The target is a protein of the antibiotic biosynthesis monooxygenase family from Streptacidiphilus, or possibly one domain of it. The site spans a helical surface, rich in charged and polar side chains, and neighbouring strands that offer hydrophobic side chains and exposed backbone. The binder is a nanobody of 113 residues. Nothing here is assayed: every structure and every effect on binding is a model's prediction.

Target sequence: MTAVDSAADAGLVRVLLRMEVRPGTEADFEQTWLEIGRRIAEQPANLGQQLVRSTTDPHVYFVVTDWADETSFRTFELSAPHQENRAALNRFRVAGEMTVTRLVHRLEVAS

Starting nanobody: EVQLVESGGGVVQPGGSLRLSCVASRILTDSSLNAWYRQTPGNQRDWLATIYGTSYTGYADSVKGRFTVSRDNAKNTVYLQMNSLRPEDTALYYCRDGWHDYWGQGTLVTVSS

Folding the sequences together gives this model.
Amino acid sequence: MTAVDSAADAGLVRVLLRMEVRPGTEADFEQTWLEIGRRIAEQPANLGQQLVRSTTDPHVYFVVTDWADETSFRTFELSAPHQENRAALNRFRVAGEMTVTRLVHRLEVAS
Amino acid sequence: EVQLVESGGGVVQPGGSLRLSCVASRILTDSSLNAWYRQTPGNQRDWLATIYGTSYTGYADSVKGRFTVSRDNAKNTVYLQMNSLRPEDTALYYCRDGWHDYWGQGTLVTVSS
Repeated sequence: MTAVDSAADAGLVRVLLRMEVRPGTEADFEQTWLEIGRRIAEQPANLGQQLVRSTTDPHVYFVVTDWADETSFRTFELSAPHQENRAALNRFRVAGEMTVTRLVHRLEVAS
Repeated sequence: EVQLVESGGGVVQPGGSLRLSCVASRILTDSSLNAWYRQTPGNQRDWLATIYGTSYTGYADSVKGRFTVSRDNAKNTVYLQMNSLRPEDTALYYCRDGWHDYWGQGTLVTVSS
């Protein structure tokens, strides 16, 4: 069984957002993120979202979001409604850093 | 902890211009996200403009076409150029780092004839 390169769209944009979350607010942060994420998923260009937590630093999370293209992501990111989303999360956030990337390869294991 | 210090406010006549500055204690890079807000007494802070990197900007409808946000990473400074000012633009103006929950003291802009 060999891994298969299944990159479906070389134009796909993956946004990686590292967040340090204020200690003691992790559960509330996760719930708030989920509510916002459900609203973001209504954007046609949003292809998926994940919230993951560091196994070595329990206050560090990463948000991974996939978008059809960079223009659609930037239009959403800089929109007035998204400023409200960001404000709702900022009360939990000690630090943040965003990196915008483009999918180059994805290897999937065939069953 | 990140500190941001706003300056450049003052009294100006309607139709006038001002440029606000915001100096950050954290080094600004192309991954930085910065925003301007304003507040009148008894009201919530209103979002005005956001800049990510050097060229990705967004504006509230109430200021689009009149205000321009920019950033000079070498000077560790974010700017808000305000043109065609109106009396309803009178407010305390705040800048902020889009990744942290900090509010400075703000800089007062008064637009009156």

Numbering runs sequentially along each chain and follows no antibody scheme. On the target's helical side, the binder's CDR1 residue L33 lies against R86, and framework W47 covers A80 and Q83. In CDR2, T50 touches L78 and hydrogen-bonds to Q83, Y52 reaches from R74 across to M98, and Y56 rests on R74 while hydrogen-bonding to E70.

CDR3 faces the strands. Its W99 sits against the target's L17, G96 and M98, while H100 touches A95 and hydrogen-bonds to the V94 backbone. Beside them, D101 meets the target's N90 and R91. Each candidate is built on and compared with the best design so far, called the parent.

## Candidate 1: R96Q

In silico, R96Q improves affinity greatly over the parent. This position, at the base of CDR3, only grazes the target's N90 with either side chain, so the changes lie elsewhere. The binder's G98 backbone gains a hydrogen bond to the target's R93, and D101 gains one to N90. Meanwhile, T50 lets go of L78, Y52 leaves R74, and H100 loses its bond to V94.

Removing a positive charge may help CDR3 settle against an arginine-rich surface. R96Q is carried forward.

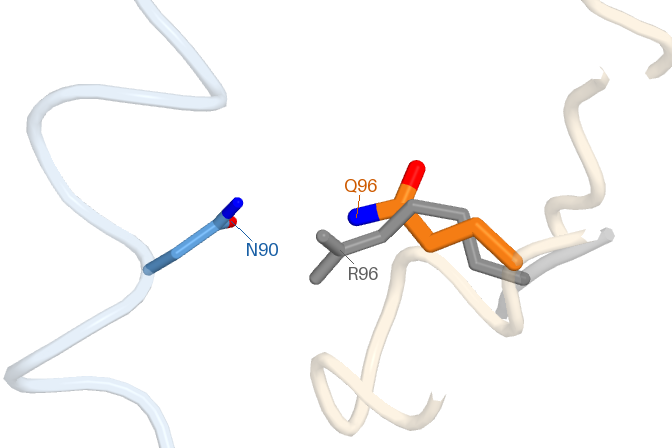
R96Q beside the target's N90, with the old side chain in gray, the new one in orange and target residues in blue. The close-ups each come from a single predicted structure, whose polar contacts are dashed; a bond that most other predictions lack is treated as absent in the text.

## Candidate 2: Y56T + W99M

With Y56T + W99M, predicted binding comes out much weaker than for the parent, and the complex cannot be placed reliably. Threonine is too short to mimic the tyrosine's reach to the target's E70 and R74. Methionine stays hydrophobic but lacks the broad, rigid ring that covers L17, G96 and M98. Either loss could be responsible.

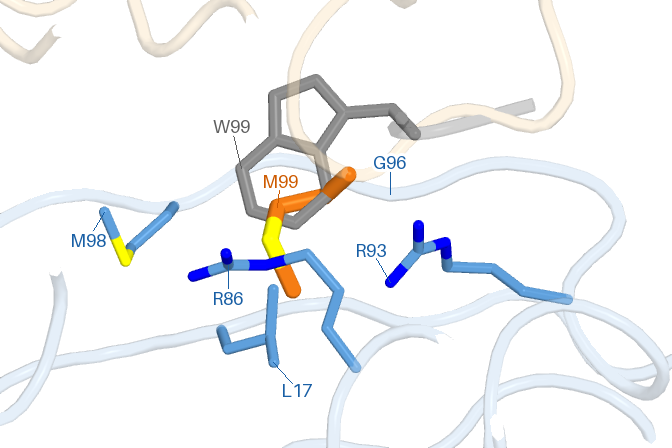
W99M with the target's L17, R86, R93, G96 and M98.

## Candidate 3: G98S

G98S is expected to leave the strength of the complex about unchanged. This CDR3 residue bonds to the target's R93 through its backbone, which serine can do as well as glycine. The binder's W99 adds a backbone hydrogen bond to R93, and T50 settles against Q83, yet neither brings a clear benefit. A small side chain seems tolerated, but the parent keeps its glycine.

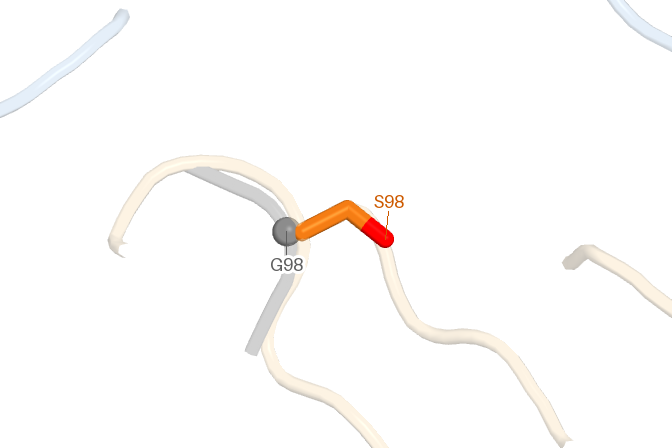
G98S, with no target residue near enough to be drawn.

## Candidate 4: L33F

The binder carrying L33F falls far short of the parent in modelled binding. Both leucine and phenylalanine lie against the target's R86, so the contacts do not explain the drop. An aromatic ring often pairs well with arginine, but this CDR1 position may lack room for one.

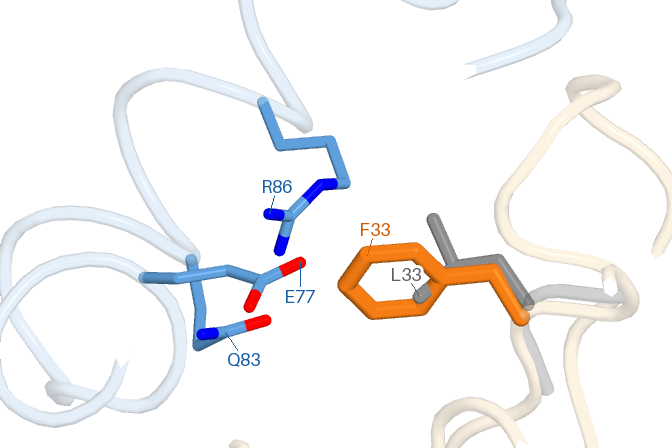
L33F with the target's E77, Q83 and R86.

## Candidate 5: Y52F + T57I

Carrying Y52F + T57I, the binder is predicted to attach much less firmly, and no dependable binding arrangement emerges. In the parent, Y52 touches the target's M98 and hydrogen-bonds to its backbone, and phenylalanine has no hydroxyl to offer. T57 only brushes L78, but isoleucine's extra bulk could disturb CDR2. The two effects cannot be separated.

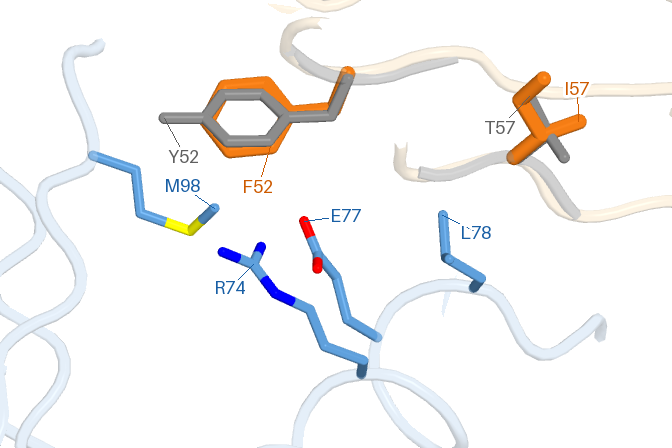
Y52F + T57I laid onto the parent's pose, with the target's R74, E77, L78 and M98.

## Candidate 6: Y52D + H100R

In silico, the affinity of Y52D + H100R improves over the parent. Position 52 gives up the target's M98 and forms a salt bridge with R74. It also lies against E77, a like charge that may offset part of the gain. R100 touches A95 just as histidine does, and the binder's T50 regains L78.

The salt bridge is an attractive explanation, but the edits arrive together and neither can claim the credit. Both join R96Q in the new parent.

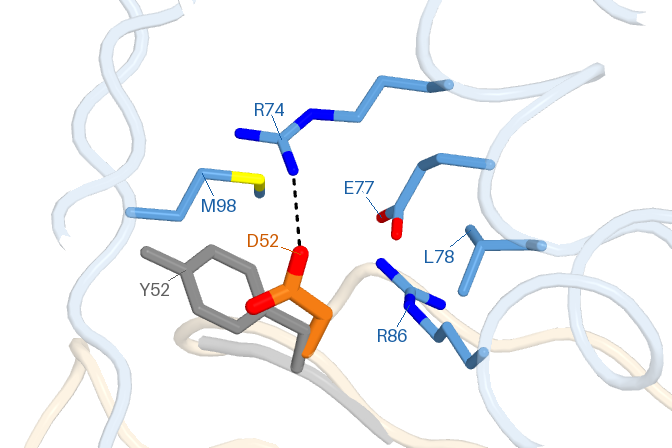
Y52D with the target's R74, E77, L78, R86 and M98.

## Candidate 7: T50E + R100F

With T50E + R100F, computed binding comes out far weaker, and the binder's placement is uncertain. The small T50 suits its neighbours, offering a nonpolar surface to the target's L78 and a hydrogen bond to Q83. Glutamate is longer and would bring negative charge close to E77. Phenylalanine, for its part, replaces the flexible, charged side chain beside A95 with a rigid ring. Either might be harmful.

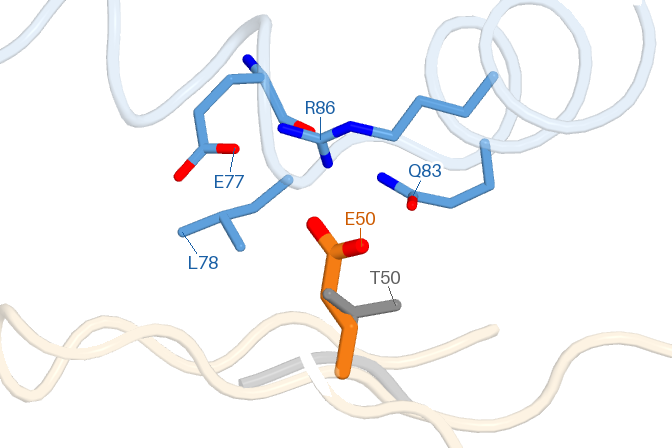
T50E laid onto the parent's pose, with the target's E77, L78, Q83 and R86.

## Candidate 8: Y56D + Q96L

Y56D + Q96L is expected to weaken the complex greatly. D56 loses the tyrosine's hydrogen bond to the target's E70 and only skims R74 and L78, so an acid near an arginine does not guarantee a salt bridge. The binder's D52 shifts its packing from E77 to L78.

L96 makes no lasting contact, and the hydrogen bonds from G98 to R93 and D101 to N90 disappear. These first appeared with Q96, suggesting that glutamine supports the loop in a way leucine cannot.

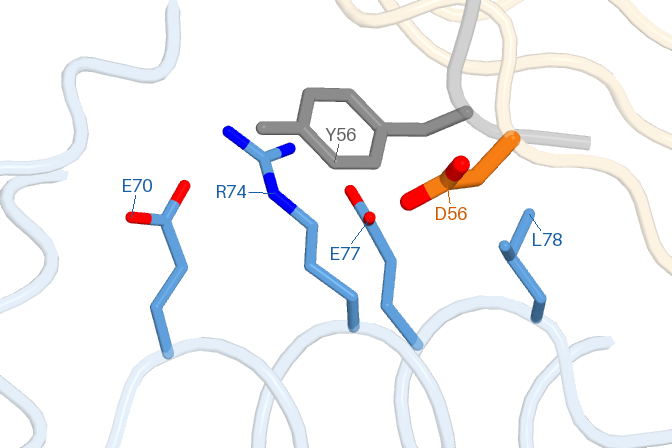
Y56D with the target's E70, R74, E77 and L78.

## Candidate 9: G98S + R100H

The binder carrying G98S + R100H underperforms the parent in predicted binding. S98 keeps the backbone bond to the target's R93, H100 still touches A95, and W99 adds contact with R93, so the contacts give no reason for the decline. Because G98S alone was neutral in an earlier parent, losing R100 is the likelier cause. Arginine may therefore contribute to the gain in candidate 6.

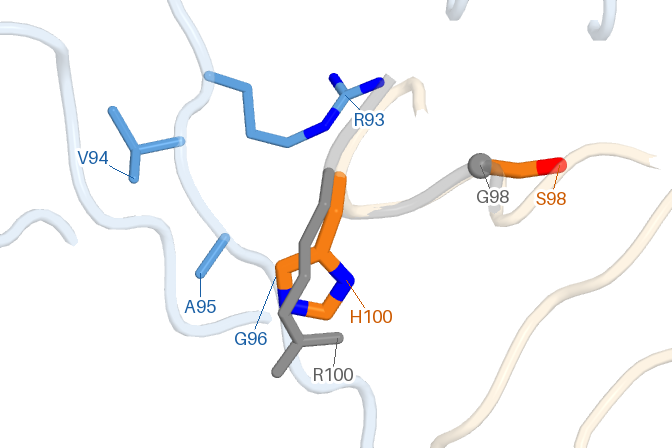
G98S + R100H with the target's R93, V94, A95 and G96.

## Candidate 10: D52L + R100N

Carrying D52L + R100N, the binder is expected to hold the target far less firmly. Leucine exchanges the salt bridge with the target's R74 for hydrophobic contact with M98. N100 moves from A95 to V94 and makes a backbone hydrogen bond to N90, while the bonds from G98 to R93 and D101 to N90 are lost. The new contacts apparently fail to repay the disruption in the two loops.

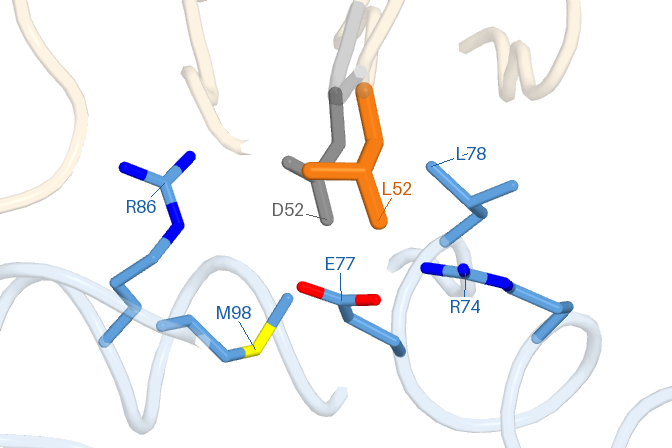
D52L with the target's R74, E77, L78, R86 and M98.

## Candidate 11: T50D + Y56Q

In silico, affinity declines sharply with T50D + Y56Q, and the model finds no convincing complex. Aspartate is close to threonine in size, but it would set a charge against the target's hydrophobic L78. Glutamine could in principle bond to E70, though it has no ring to lay over R74. Both edits remove nonpolar surface from CDR2, and either could matter.

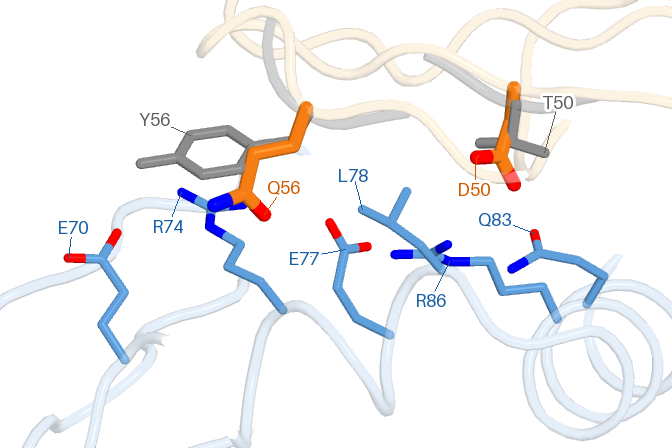
T50D + Y56Q laid onto the parent's pose, with the target's E70, R74, E77, L78, Q83 and R86.

## Candidate 12: S31F + T57I

With S31F + T57I, modelled binding comes out much weaker, with no trustworthy placement on the target. Both original residues are peripheral: S31 in CDR1 grazes the target's E97, and T57 grazes L78. Larger hydrophobic groups may crowd the rim or reshape the loops. T57I also appears in candidate 5, which makes it a suspect, but it is never tested alone.

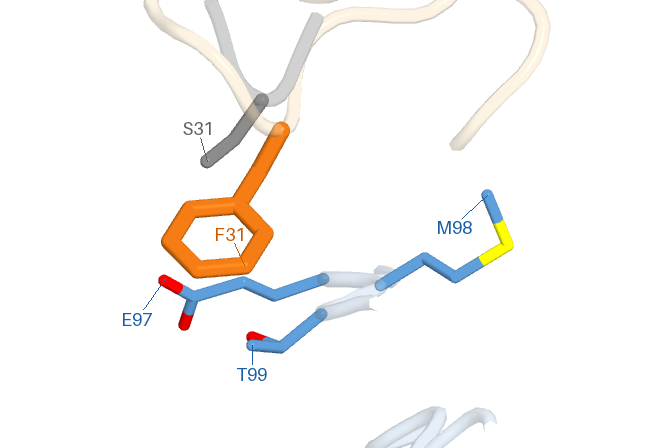
S31F laid onto the parent's pose, with the target's E97, M98 and T99.

## Candidate 13: Y56T + T57S

Y56T + T57S is predicted to weaken the complex substantially. T56 touches the target's L78 but gives up both E70 and R74, and the binder's D52 no longer rests against E77. S57 keeps the same faint contact with L78. Since that edit is conservative, the missing tyrosine is the more plausible cause, in line with every other candidate that replaces Y56.

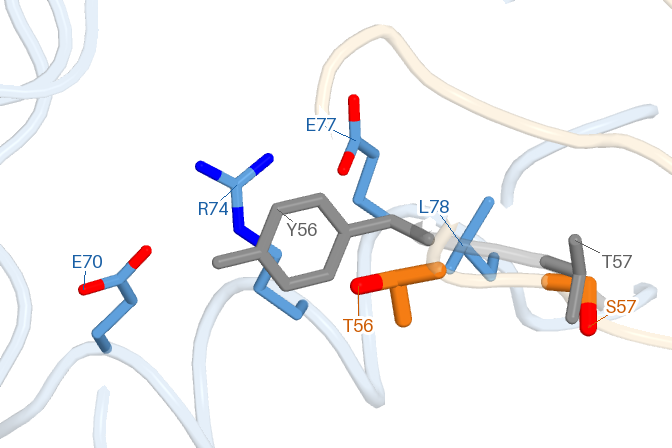
Y56T + T57S with the target's E70, R74, E77 and L78.

## Candidate 14: T50M + G98R

The binder carrying T50M + G98R trails the parent by a wide margin in computed binding. M50 lies against the target's E77 and L78 but loses the hydrogen bond to Q83. R98 takes up Q83 instead of R93, bringing its positive charge near the target's R86.

Elsewhere, the binder's D52 gains contact with M98, T54 bonds to R74, and Y56 touches L78. However, W47 leaves A80 and Q83, and Y56 loses its bond to E70. The longer side chains appear to push the interface into a poorer arrangement.

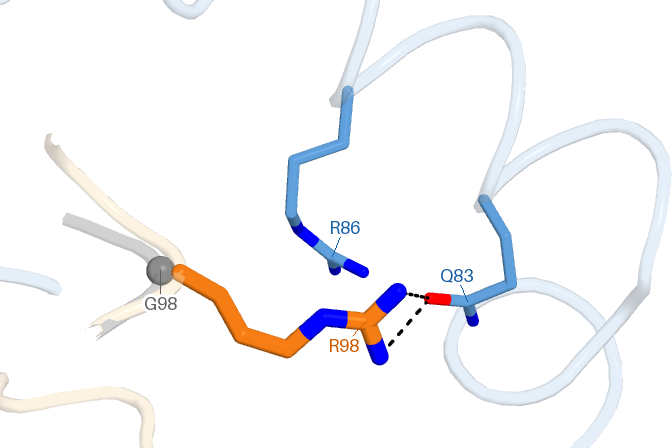
G98R with the target's Q83 and R86.

## Candidate 15: D52G + W99F

Carrying D52G + W99F, the binder is predicted to attach far less firmly, and its position is unresolved. Glycine removes the salt bridge to the target's R74 and may loosen CDR2. The parent's W99 covers L17, G96 and M98 while its backbone bonds to R93. Phenylalanine remains aromatic but may be too small for that patch. Neither edit can be blamed alone.

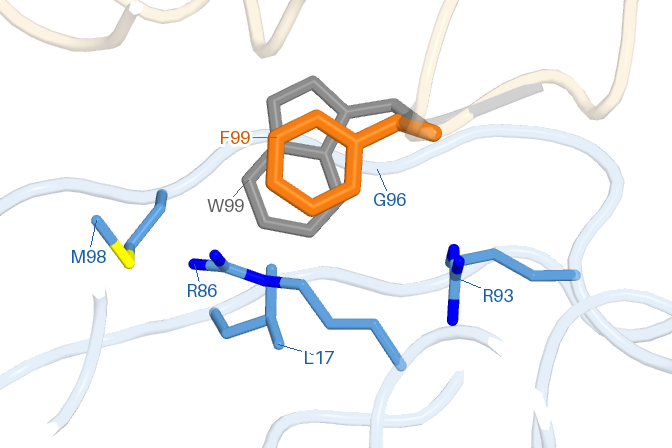
W99F laid onto the parent's pose, with the target's L17, R86, R93, G96 and M98.

## Candidate 16: L33Q

In silico, the affinity of L33Q declines relative to the parent. Glutamine trades leucine's packing against the target's R86 for a hydrogen bond, and W99 gains a backbone-to-backbone bond with the target's G96. A new hydrogen bond need not be a net gain, because polar groups give up water to form it. Together with L33F, this suggests a preference for a medium-sized aliphatic side chain.

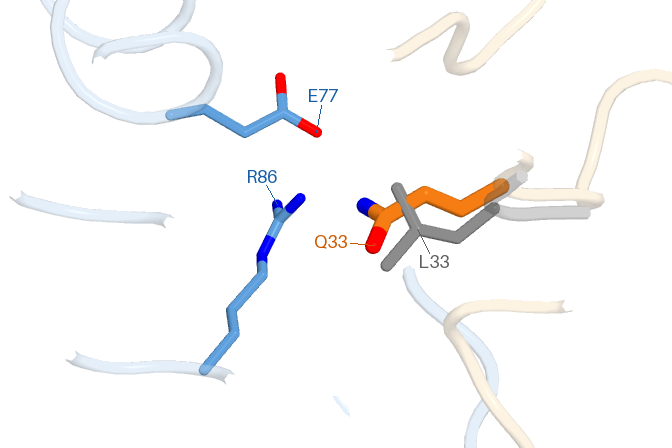
L33Q with the target's E77 and R86.

## Candidate 17: T57L + G98H

With T57L + G98H, predicted binding comes out far weaker, and no reliable complex is found. Leucine adds bulk where threonine only brushes the target's L78. Histidine puts a ring where the binder's backbone approaches R93. Crowding at either position would fit the earlier candidates, though their contributions remain entangled.

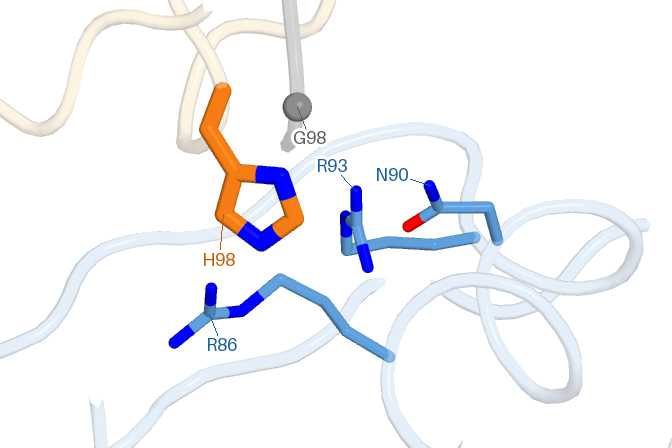
G98H with the target's R86, N90 and R93.

## What the target wants

The best design is candidate 6, which carries Y52D + R96Q + H100R. Its predicted binding is far stronger than that of the starting nanobody, and its interface is modelled with confidence.

Final sequence: EVQLVESGGGVVQPGGSLRLSCVASRILTDSSLNAWYRQTPGNQRDWLATIDGTSYTGYADSVKGRFTVSRDNAKNTVYLQMNSLRPEDTALYYCQDGWRDYWGQGTLVTVSS

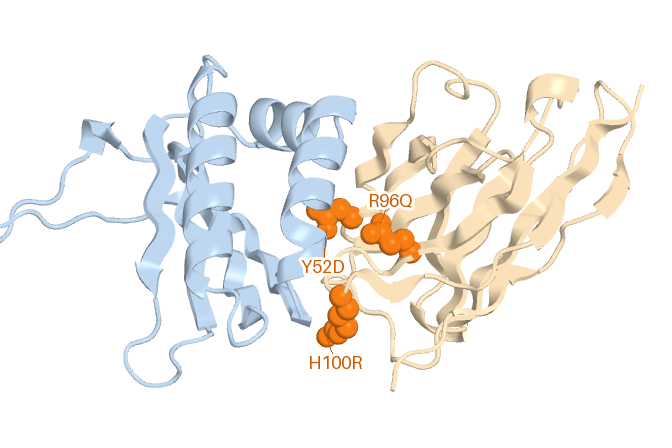
The whole final complex, with the target in pale blue, the binder in pale orange and the side chains that differ from the start as orange spheres.

Against the helical surface, the predictions favor an aliphatic L33 beside the target's R86, a small, uncharged T50 between L78 and Q83, an acidic D52 paired with R74, and a Y56 that spans E70 and R74. Framework W47 covers A80 and Q83, though it is never varied.

In CDR3, they favor neutral, polar Q96 and a very small residue at 98, whose backbone bonds to the target's R93. The broad ring of W99 covers L17, G96 and M98, and arginine appears preferable at 100, beside A95. D101, also never varied, bonds to N90.

The predictions argue against a ring or a polar group at 33, acids at 50, replacements for Y56 or W99, and added bulk at 31, 50, 57 or 98. The evidence for positions 33 and 96 is the most direct, because single edits isolate their effects. Most of the remaining preferences are inferred from paired edits and are less certain.